The binder covered an exposed strand edge, a neighbouring nonpolar patch and several surrounding loops on its target, a type II toxin-antitoxin system PemK/MazF family toxin from Chloroflexota. All structures and effects described here came from computational prediction, and none was confirmed by experiment.

Target sequence: MVSLVARHSGAERLTMVGDIVILPFPYADSADAKPRPTVLLADVGNGRYADWIVCPVTTSKIPHLRAIPISPADLLAGSLDPDSKVRPDRLATLAESRFGNTVARLTDAKLAEILAAVRSQF

Starting binder, a 93-residue minibinder: MLRALRLRTEPPPDREPVVYIEIFDDRKDGDSFYTLILFRDEDGRPVRVLYQKPPGSGDYELSPEAERREEALLEFLLSPEQAAAFRRLRRRR

Folding the sequences together gives this model.
Amino acid sequence: MVSLVARHSGAERLTMVGDIVILPFPYADSADAKPRPTVLLADVGNGRYADWIVCPVTTSKIPHLRAIPISPADLLAGSLDPDSKVRPDRLATLAESRFGNTVARLTDAKLAEILAAVRSQF
Amino acid sequence: MLRALRLRTEPPPDREPVVYIEIFDDRKDGDSFYTLILFRDEDGRPVRVLYQKPPGSGDYELSPEAERREEALLEFLLSPEQAAAFRRLRRRR
Repeated sequence: MVSLVARHSGAERLTMVGDIVILPFPYADSADAKPRPTVLLADVGNGRYADWIVCPVTTSKIPHLRAIPISPADLLAGSLDPDSKVRPDRLATLAESRFGNTVARLTDAKLAEILAAVRSQF
Repeated sequence: MLRALRLRTEPPPDREPVVYIEIFDDRKDGDSFYTLILFRDEDGRPVRVLYQKPPGSGDYELSPEAERREEALLEFLLSPEQAAAFRRLRRRR
């Protein structure tokens, strides 16, 4: 359906839902914002703005009932710390200008699992 | 009017938080954001508690960017009924 020309249009690397990018994500329990892997959940800019809804990845050992582990099988590309887990109960909305490097990409199945967990909280 | 509900810094005493949401405000002098903390009421509906920690700010005003991001969040996450209820609680001065 989609042509190779659509992949080339825009002359920019595409940022996609399901990518994991590095960005500074402040927590209330941290004095310093530090770069964290962060899942891109939704492009909410509607082509007019570069706004995204995101949620962070953590390697914290502290048990968290809602955290969703990410294994290597959950990644189409890239890699994460083996103790990585997504916090679907921590969301942010922010601009694409804050994104650093893309470090991984989720499978569609894992992305769907995370989105369902996010939505089920509402 | 309902400004106290938007600027509350304390959770309801008998509820556990459901979701924390940070809405960024792209000021040129640094990163700013505010935090929405969602709890459930007795009927299982989310209620909003604004937990704000703006750095060095005596008065915090939402920029158009932050308001836009909050609206996009509501449209993405909530049903129209839930979004309408949230907007009634949000009412600003």

The binder's first strand paired with the target backbone from Asp89 to Thr93, while its first helix lay across target Val44, Asp51 and Ile53. Every mutation was made in the binder and judged against the reference, meaning the best design up to that point.

## Round 1: Tyr20 and Phe76

Arginine in place of Tyr20, with glutamine in place of Phe76, made predicted binding much weaker. The variant had no reliable pose, and the starting design remained the reference.

Tyr20 had rested against target Arg90 from the paired strand, and Phe76 had reached from the helix to target Ala42, Ile53 and Arg119. Placing arginine beside arginine and putting a polar amide on a largely nonpolar patch were both plausible costs, which this round could not separate.

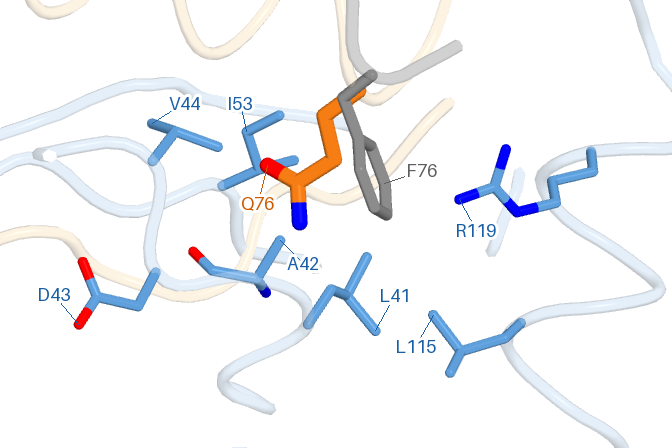
Glutamine (orange) in place of Phe76 (gray), laid onto the earlier pose near target Ala42, Ile53 and Arg119 (blue). Each close-up shows one of several predicted models, with close polar atoms joined by dashes; the text follows the consensus of the predictions, so the two can differ.

## Round 2: Pro46, Glu65 and Arg69

Relative to the reference, leucine in place of Pro46, arginine in place of Glu65 and leucine in place of Arg69 seemed to favor complex formation in the model. This variant became the reference.

Neither Pro46, in a loop, nor Glu65, in the helix, had made steady contact. Leu46 now met target Phe122, and Arg65 lay against target Tyr49 and formed a salt bridge with target Asp51. Leu69 gave up its predecessor's bridge to that aspartate but still touched it and target Thr93. The charge pairing had in effect moved one helical turn, and removing a glutamate near an acidic target residue may also have helped.

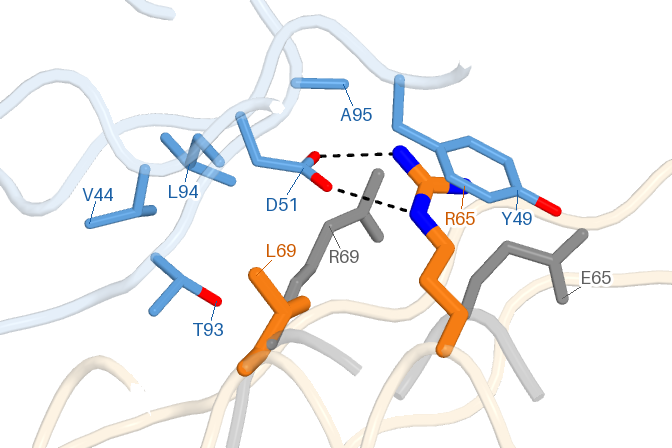
Leucine in place of Arg69 and arginine in place of Glu65, with target Tyr49, Asp51 and Thr93.

## Round 3: Leu46 and Gln82

With methionine in place of Leu46 and glutamate in place of Gln82, the predicted association seemed to hold, and the reference was unchanged.

Methionine, another flexible nonpolar residue, covered target Phe122 as leucine had. Gln82, in the second helix, had only grazed that ring, so the glutamate's lack of steady contact probably cost little.

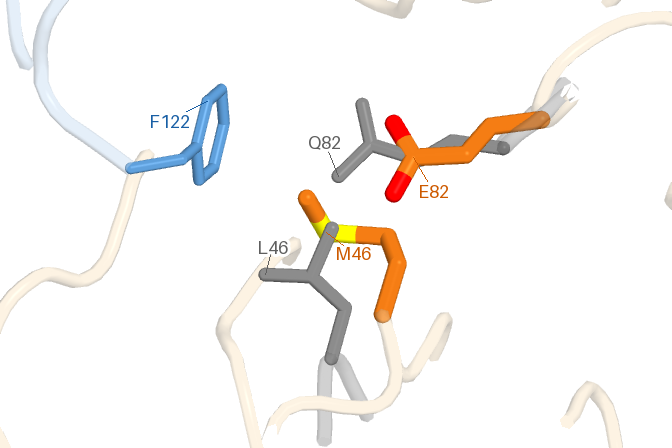
Methionine in place of Leu46 and glutamate in place of Gln82, with target Phe122.

## Round 4: Leu38, Arg68 and Leu69

Serine in place of Leu38, leucine in place of Arg68 and isoleucine in place of Leu69 made computed binding far weaker, and all were dropped.

On the second strand, the small serine scarcely reached target Phe122, which Leu38 had covered. Leu68 touched target Tyr49 but could supply neither the arginine's salt bridge to target Asp51 nor its hydrogen bond to the backbone of target Val44. Ile69 kept the same partners as leucine, making the other two mutations the likelier causes.

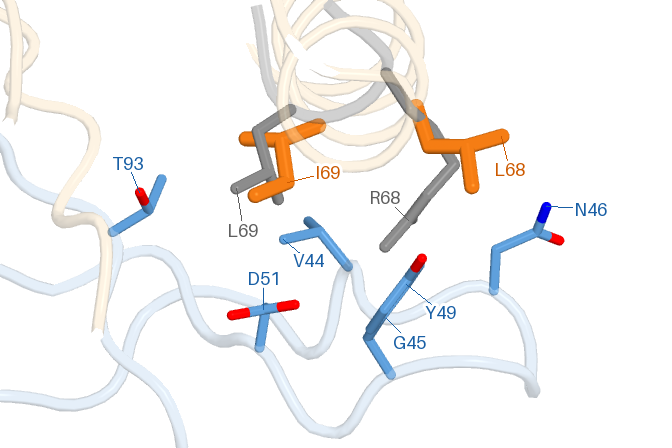
Leucine in place of Arg68 and isoleucine in place of Leu69, with target Val44, Tyr49, Asp51 and Thr93.

## Round 5: Glu22 and Leu78

Tryptophan in place of Glu22 and serine in place of Leu78 seemed to leave modelled complex formation unaffected. Neither was carried forward.

Trp22 preserved the strand's backbone hydrogen bonds and spread its ring over the target loop from Phe25 to Ala28 and onto target Arg90. Ser78, in a loop, lost the leucine's contact with target Phe122. A gain may have offset a loss, or both may have mattered little.

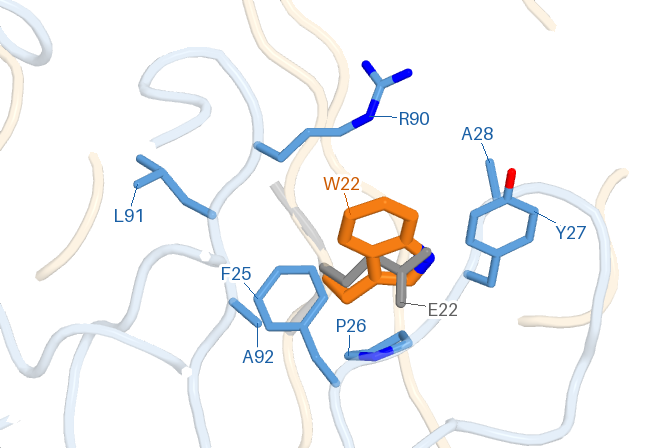
Tryptophan in place of Glu22, with target Phe25, Pro26, Tyr27, Ala28 and Arg90.

## Round 6: Phe76, Leu77 and Leu78

With leucine in place of Phe76, glutamate in place of Leu77 and valine in place of Leu78, the predicted association deteriorated sharply. No dependable pose emerged, and the reference stood.

Phe76 had sat among target Leu41, Ala42, Ile53, Leu115 and Val118. Leu77 had touched target Leu91 and Phe122, and Leu78 had also met Phe122. Shrinking two side chains and introducing a charge probably spoiled the fit of this nonpolar cluster.

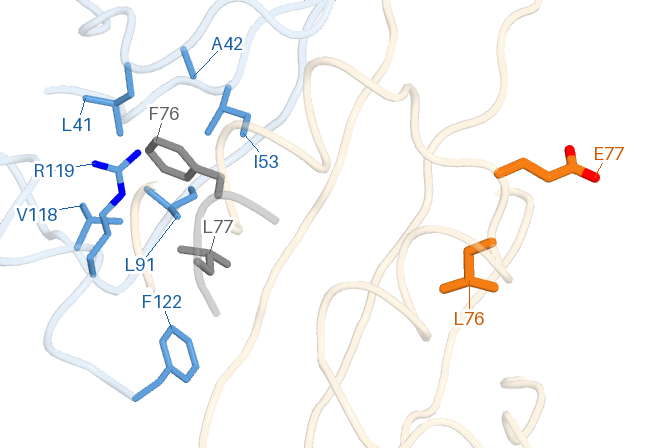
Leucine in place of Phe76 and glutamate in place of Leu77, laid onto the earlier pose near target Ile53, Leu91, Val118 and Phe122.

## Round 7: Arg68 and Leu73

Tyrosine in place of Arg68 and tyrosine in place of Leu73 made predicted binding weaker, so neither was kept.

Tyr68 retained the hydrogen bond to target Val44 but lost the salt bridge to target Asp51. Tyr73 kept the leucine's contacts with target Ile53 and Thr93, reached target Leu91, and hydrogen-bonded to the backbone of target Ala92 and Thr93. These additions apparently did not repay the lost charge pair or the cost of fitting larger rings along the helix.

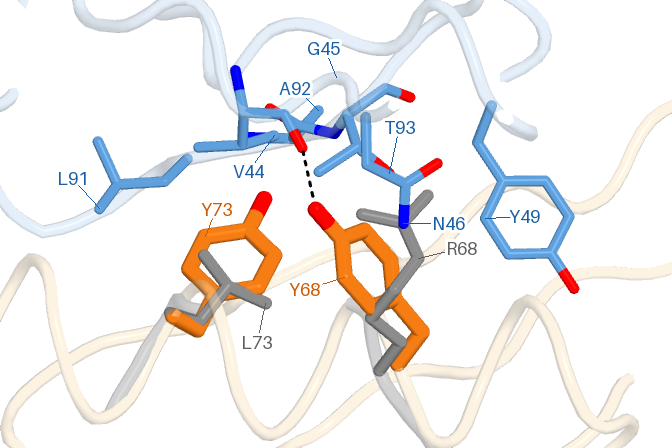
Tyrosines in place of Arg68 and Leu73, with target Val44, Tyr49, Leu91, Ala92 and Thr93.

## Round 8: Glu22 and Arg27

Compared with the reference, phenylalanine in place of Glu22 and aspartate in place of Arg27 seemed to favor the predicted complex. Both were carried forward into a new reference.

Glu22 had been contributing only backbone hydrogen bonds, to target Leu91 and Thr93. Phenylalanine kept these and added nonpolar contact with target Phe25, Pro26 and Ala92. In the following loop, Asp27 hydrogen-bonded to target Tyr49, whereas the arginine had had no steady partner. Either could explain the gain, and since tryptophan at position 22 had brought none in different company, an aromatic ring there was no guarantee.

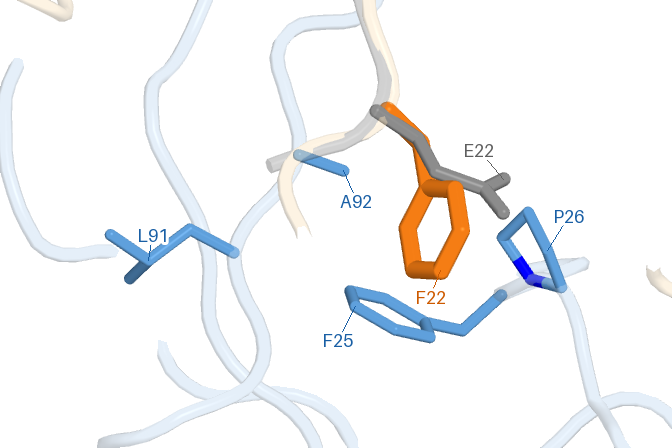
Phenylalanine in place of Glu22, with target Phe25, Pro26, Leu91 and Ala92.

## Round 9: Asp26, Leu38 and Glu70

With glutamate in place of Asp26, isoleucine in place of Leu38 and isoleucine in place of Glu70, the modelled association seemed to deteriorate. The reference stayed.

The longer Glu26 kept the loop's salt bridge to target Arg98 but lost its hydrogen bond to the backbone of target Ala95. Ile38 still touched target Phe122, and position 70 made no steady contact in either form. Binder Ile23 and Phe24 lost contact with target Thr93 and Arg98 respectively, suggesting a small shift of the strand.

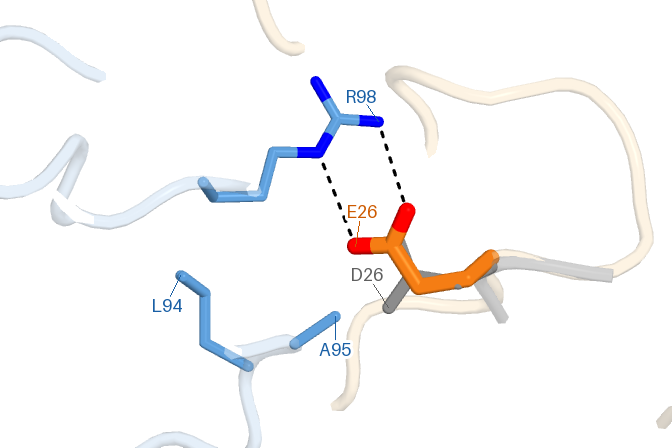
Glutamate in place of Asp26, with target Leu94, Ala95 and Arg98.

## Round 10: Tyr20 and Ile21

Threonine in place of Tyr20 and alanine in place of Ile21 made computed binding weaker and were set aside.

The backbone pairing survived, but Thr20 no longer lay against target Arg90. Ala21 still touched target Leu91, though with only a methyl group. The strand therefore seemed to need side-chain coverage as well as hydrogen bonds.

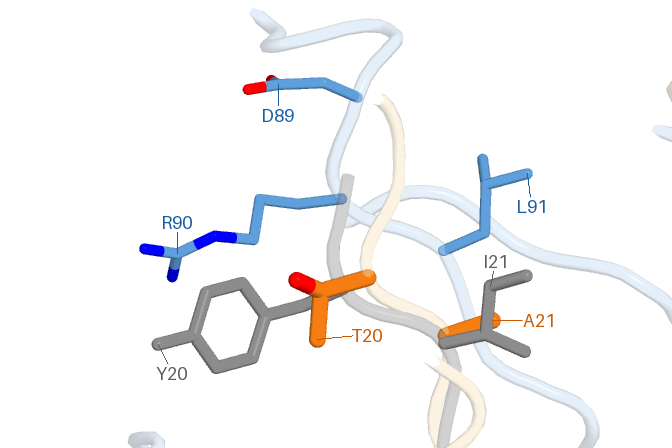
Threonine in place of Tyr20 and alanine in place of Ile21, with target Asp89, Arg90 and Leu91.

## Round 11: Leu38, Arg45 and Arg65

Relative to the reference, tyrosine in place of Leu38, glutamine in place of Arg45 and lysine in place of Arg65 seemed to disfavor complex formation in the model. None was retained.

Tyr38 lost the leucine's contact with target Phe122, and Gln45 gave up a marginal one. Lys65 stayed positive yet only brushed target Asp51 and no longer met target Tyr49. Arginine's longer reach and flat guanidinium group may have suited that pair better.

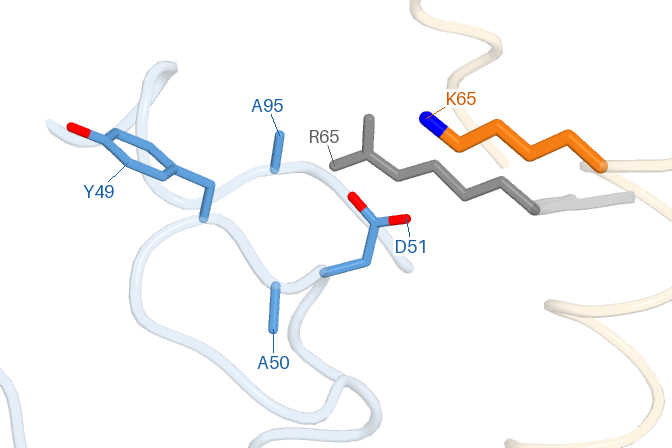
Lysine in place of Arg65, with target Tyr49 and Asp51.

## Round 12: Gly30 and Phe39

With asparagine in place of Gly30 and asparagine in place of Phe39, the predicted association seemed to hold, leaving the reference as it was.

Loop position 30 hydrogen-bonded to target Arg98 through its backbone, which asparagine did equally. Position 39, on the second strand, was only in glancing contact with target Phe122 before and after. Neither side chain appeared to carry much of the interface.

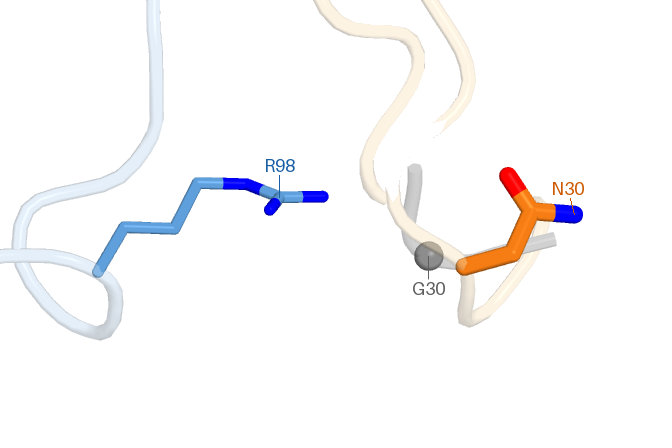
Asparagine in place of Gly30, with target Arg98.

## Round 13: Ala4, Asp31 and Gln82

Leucine in place of Ala4, asparagine in place of Asp31 and phenylalanine in place of Gln82 made predicted binding much weaker. The variant could not be placed with confidence and was discarded.

Ala4, in the N-terminal loop, had nestled against target Tyr27, Ala33 and Lys34, and Gln82 had touched target Phe122. Larger residues may have crowded either site, while neutral asparagine could not replace the salt bridge from Asp31 to target Arg98.

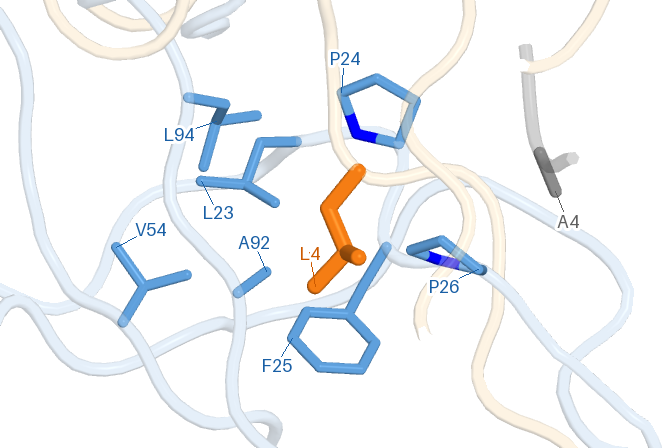
Leucine in place of Ala4, laid onto the earlier pose near target Pro24, Phe25 and Pro26.

## Round 14: Ala4, Phe24 and Leu73

Isoleucine in place of Ala4, glutamate in place of Phe24 and asparagine in place of Leu73 seemed to strongly disfavor the computed complex. There was no trustworthy pose, and the reference stood.

Phe24 had covered target Pro26, Leu94 and Arg98 from the strand, and Leu73 had covered target Ile53 and Thr93 from the helix. Making both polar probably removed important nonpolar packing, though added bulk at position 4 could also have contributed.

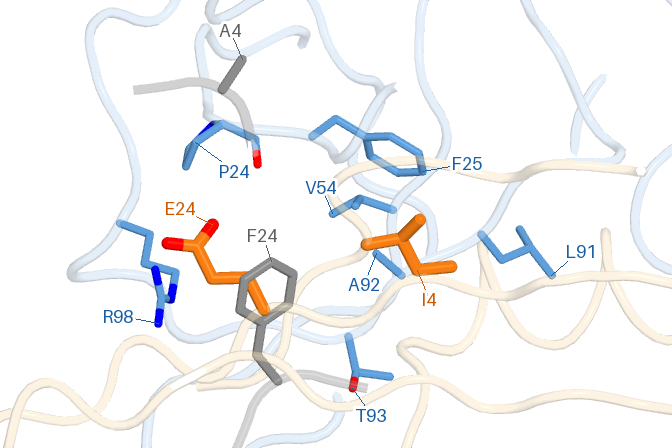
Glutamate in place of Phe24 and isoleucine in place of Ala4, laid onto the earlier pose near target Phe25, Thr93 and Arg98.

## Round 15: Asp26, Leu46 and Leu69

With glutamate in place of Asp26, phenylalanine in place of Leu46 and tryptophan in place of Leu69, the predicted association deteriorated greatly, and the mutations were dropped.

This time Glu26 kept both the hydrogen bond to target Ala95 and the bridge to target Arg98, and Phe46 still met target Phe122. Trp69 touched target Thr93 but no longer Asp51, and binder Phe76 lost contact with target Arg119. The bulky ring may have displaced the helix, but these modest contact changes did not explain so large a decline.

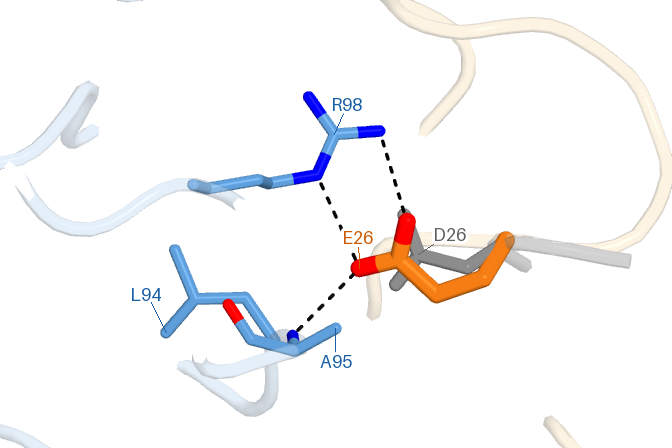
Glutamate in place of Asp26, beside target Leu94, Ala95 and Arg98.

## Round 16: Leu5 and Arg40

Isoleucine in place of Leu5 and histidine in place of Arg40 made modelled binding weaker, and the reference was kept.

Ile5 lost the backbone pairing with target Tyr27, perhaps because its branched side chain altered the loop. On the second strand, His40 removed a close approach between like charges, with target Arg66, and hydrogen-bonded to the backbone of target Gln121. However, it gave up the arginine's packing against Gln121 and Phe122, and binder Leu46 also lost that phenylalanine. These losses seemed to outweigh any electrostatic relief.

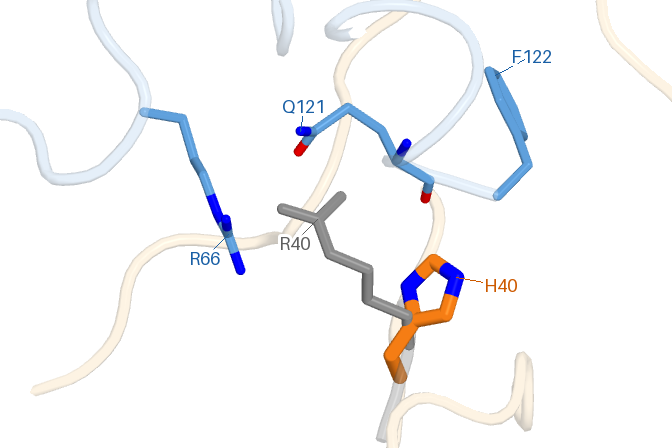
Histidine in place of Arg40, with target Arg66, Gln121 and Phe122.

## Round 17: Arg6 and Phe76

Against the reference, leucine in place of Arg6 and asparagine in place of Phe76 seemed to heavily disfavor predicted complex formation. No reliable pose was found, and neither was adopted.

Arg6 had lain against target Tyr27. Asparagine was probably too small and polar for the pocket formed by target Leu41, Ala42, Ile53 and Leu115. Every variant lacking Phe76 had fared this way, although each carried other mutations too.

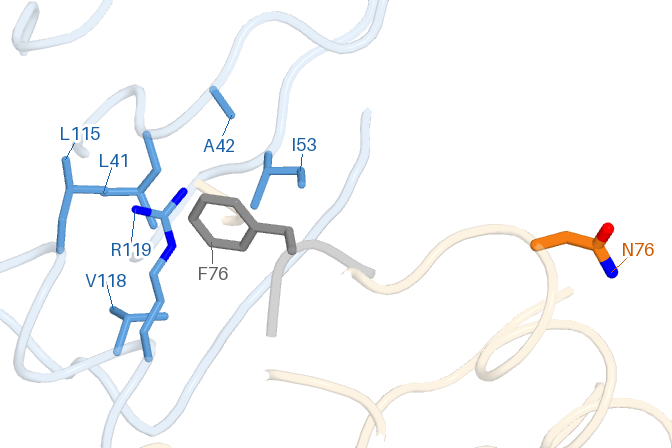
Asparagine in place of Phe76, laid onto the earlier pose near target Leu41, Ala42, Ile53 and Leu115.

## Round 18: Ala4 and Asp27

With serine in place of Ala4 and threonine in place of Asp27, the computed association seemed to hold, and the reference did not change.

Ser4 made no steady contact, and Thr27 only skimmed target Tyr49 where aspartate had hydrogen-bonded. Neither original interaction therefore appeared essential. This hinted that the gain in round 8 owed more to Phe22, or to removing Arg27, than to that hydrogen bond.

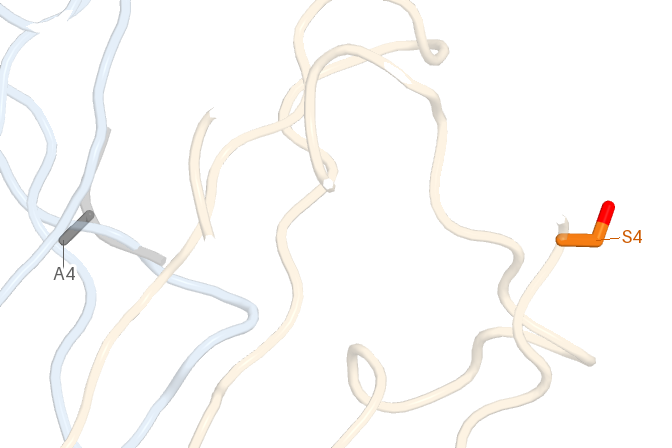
Serine in place of Ala4, with the old binder laid onto the new pose and no target residue close enough to be drawn.

## The resulting design

The best design came from round 8 and combined Phe22, Asp27, Leu46, Arg65 and Leu69. It was predicted to bind far better than the start, with a confidently modelled interface.

Its sequence: MLRALRLRTEPPPDREPVVYIFIFDDDKDGDSFYTLILFRDEDGRLVRVLYQKPPGSGDYELSPRAERLEEALLEFLLSPEQAAAFRRLRRRR

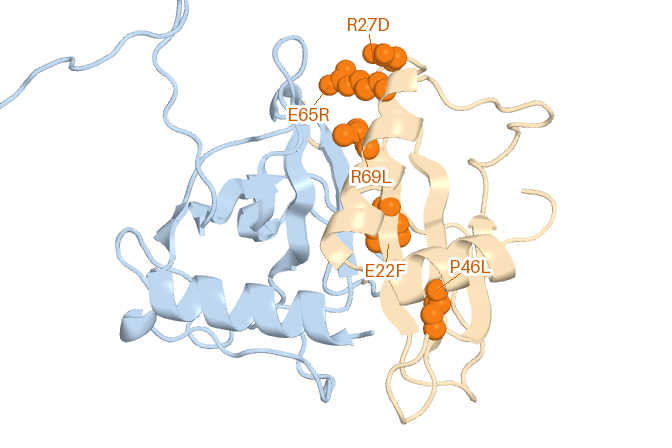
The whole final complex, with the target in pale blue, the binder in pale orange and side chains that differ from the start as orange spheres.

## What the predictions favored

Because mutations came in groups, preferences at individual positions remained inferences. The predictions favored a binder strand paired with target Asp89 to Thr93 and carrying substantial side chains: Tyr20 against target Arg90, Ile21 on target Leu91, and Phe22 and Phe24 around target Pro26. On the helix, they favored Phe76 in the pocket around target Ile53 and Leu115, supported by Leu69, Leu73 and Leu77. Target Phe122 suited aliphatic neighbours, with leucine at binder position 38 and leucine or methionine at 46.

Around this nonpolar core, the preferred designs presented Arg65 and Arg68 to target Asp51, and Asp26 and Asp31 to target Arg98. Binder positions 27, 30 and 39 tolerated the polar replacements tried, and position 4 tolerated serine. The predictions argued against polar residues at 24, 73, 76 or 77, against bulk at 4, 69 or 73, and against giving up the arginines facing target Asp51, even for lysine.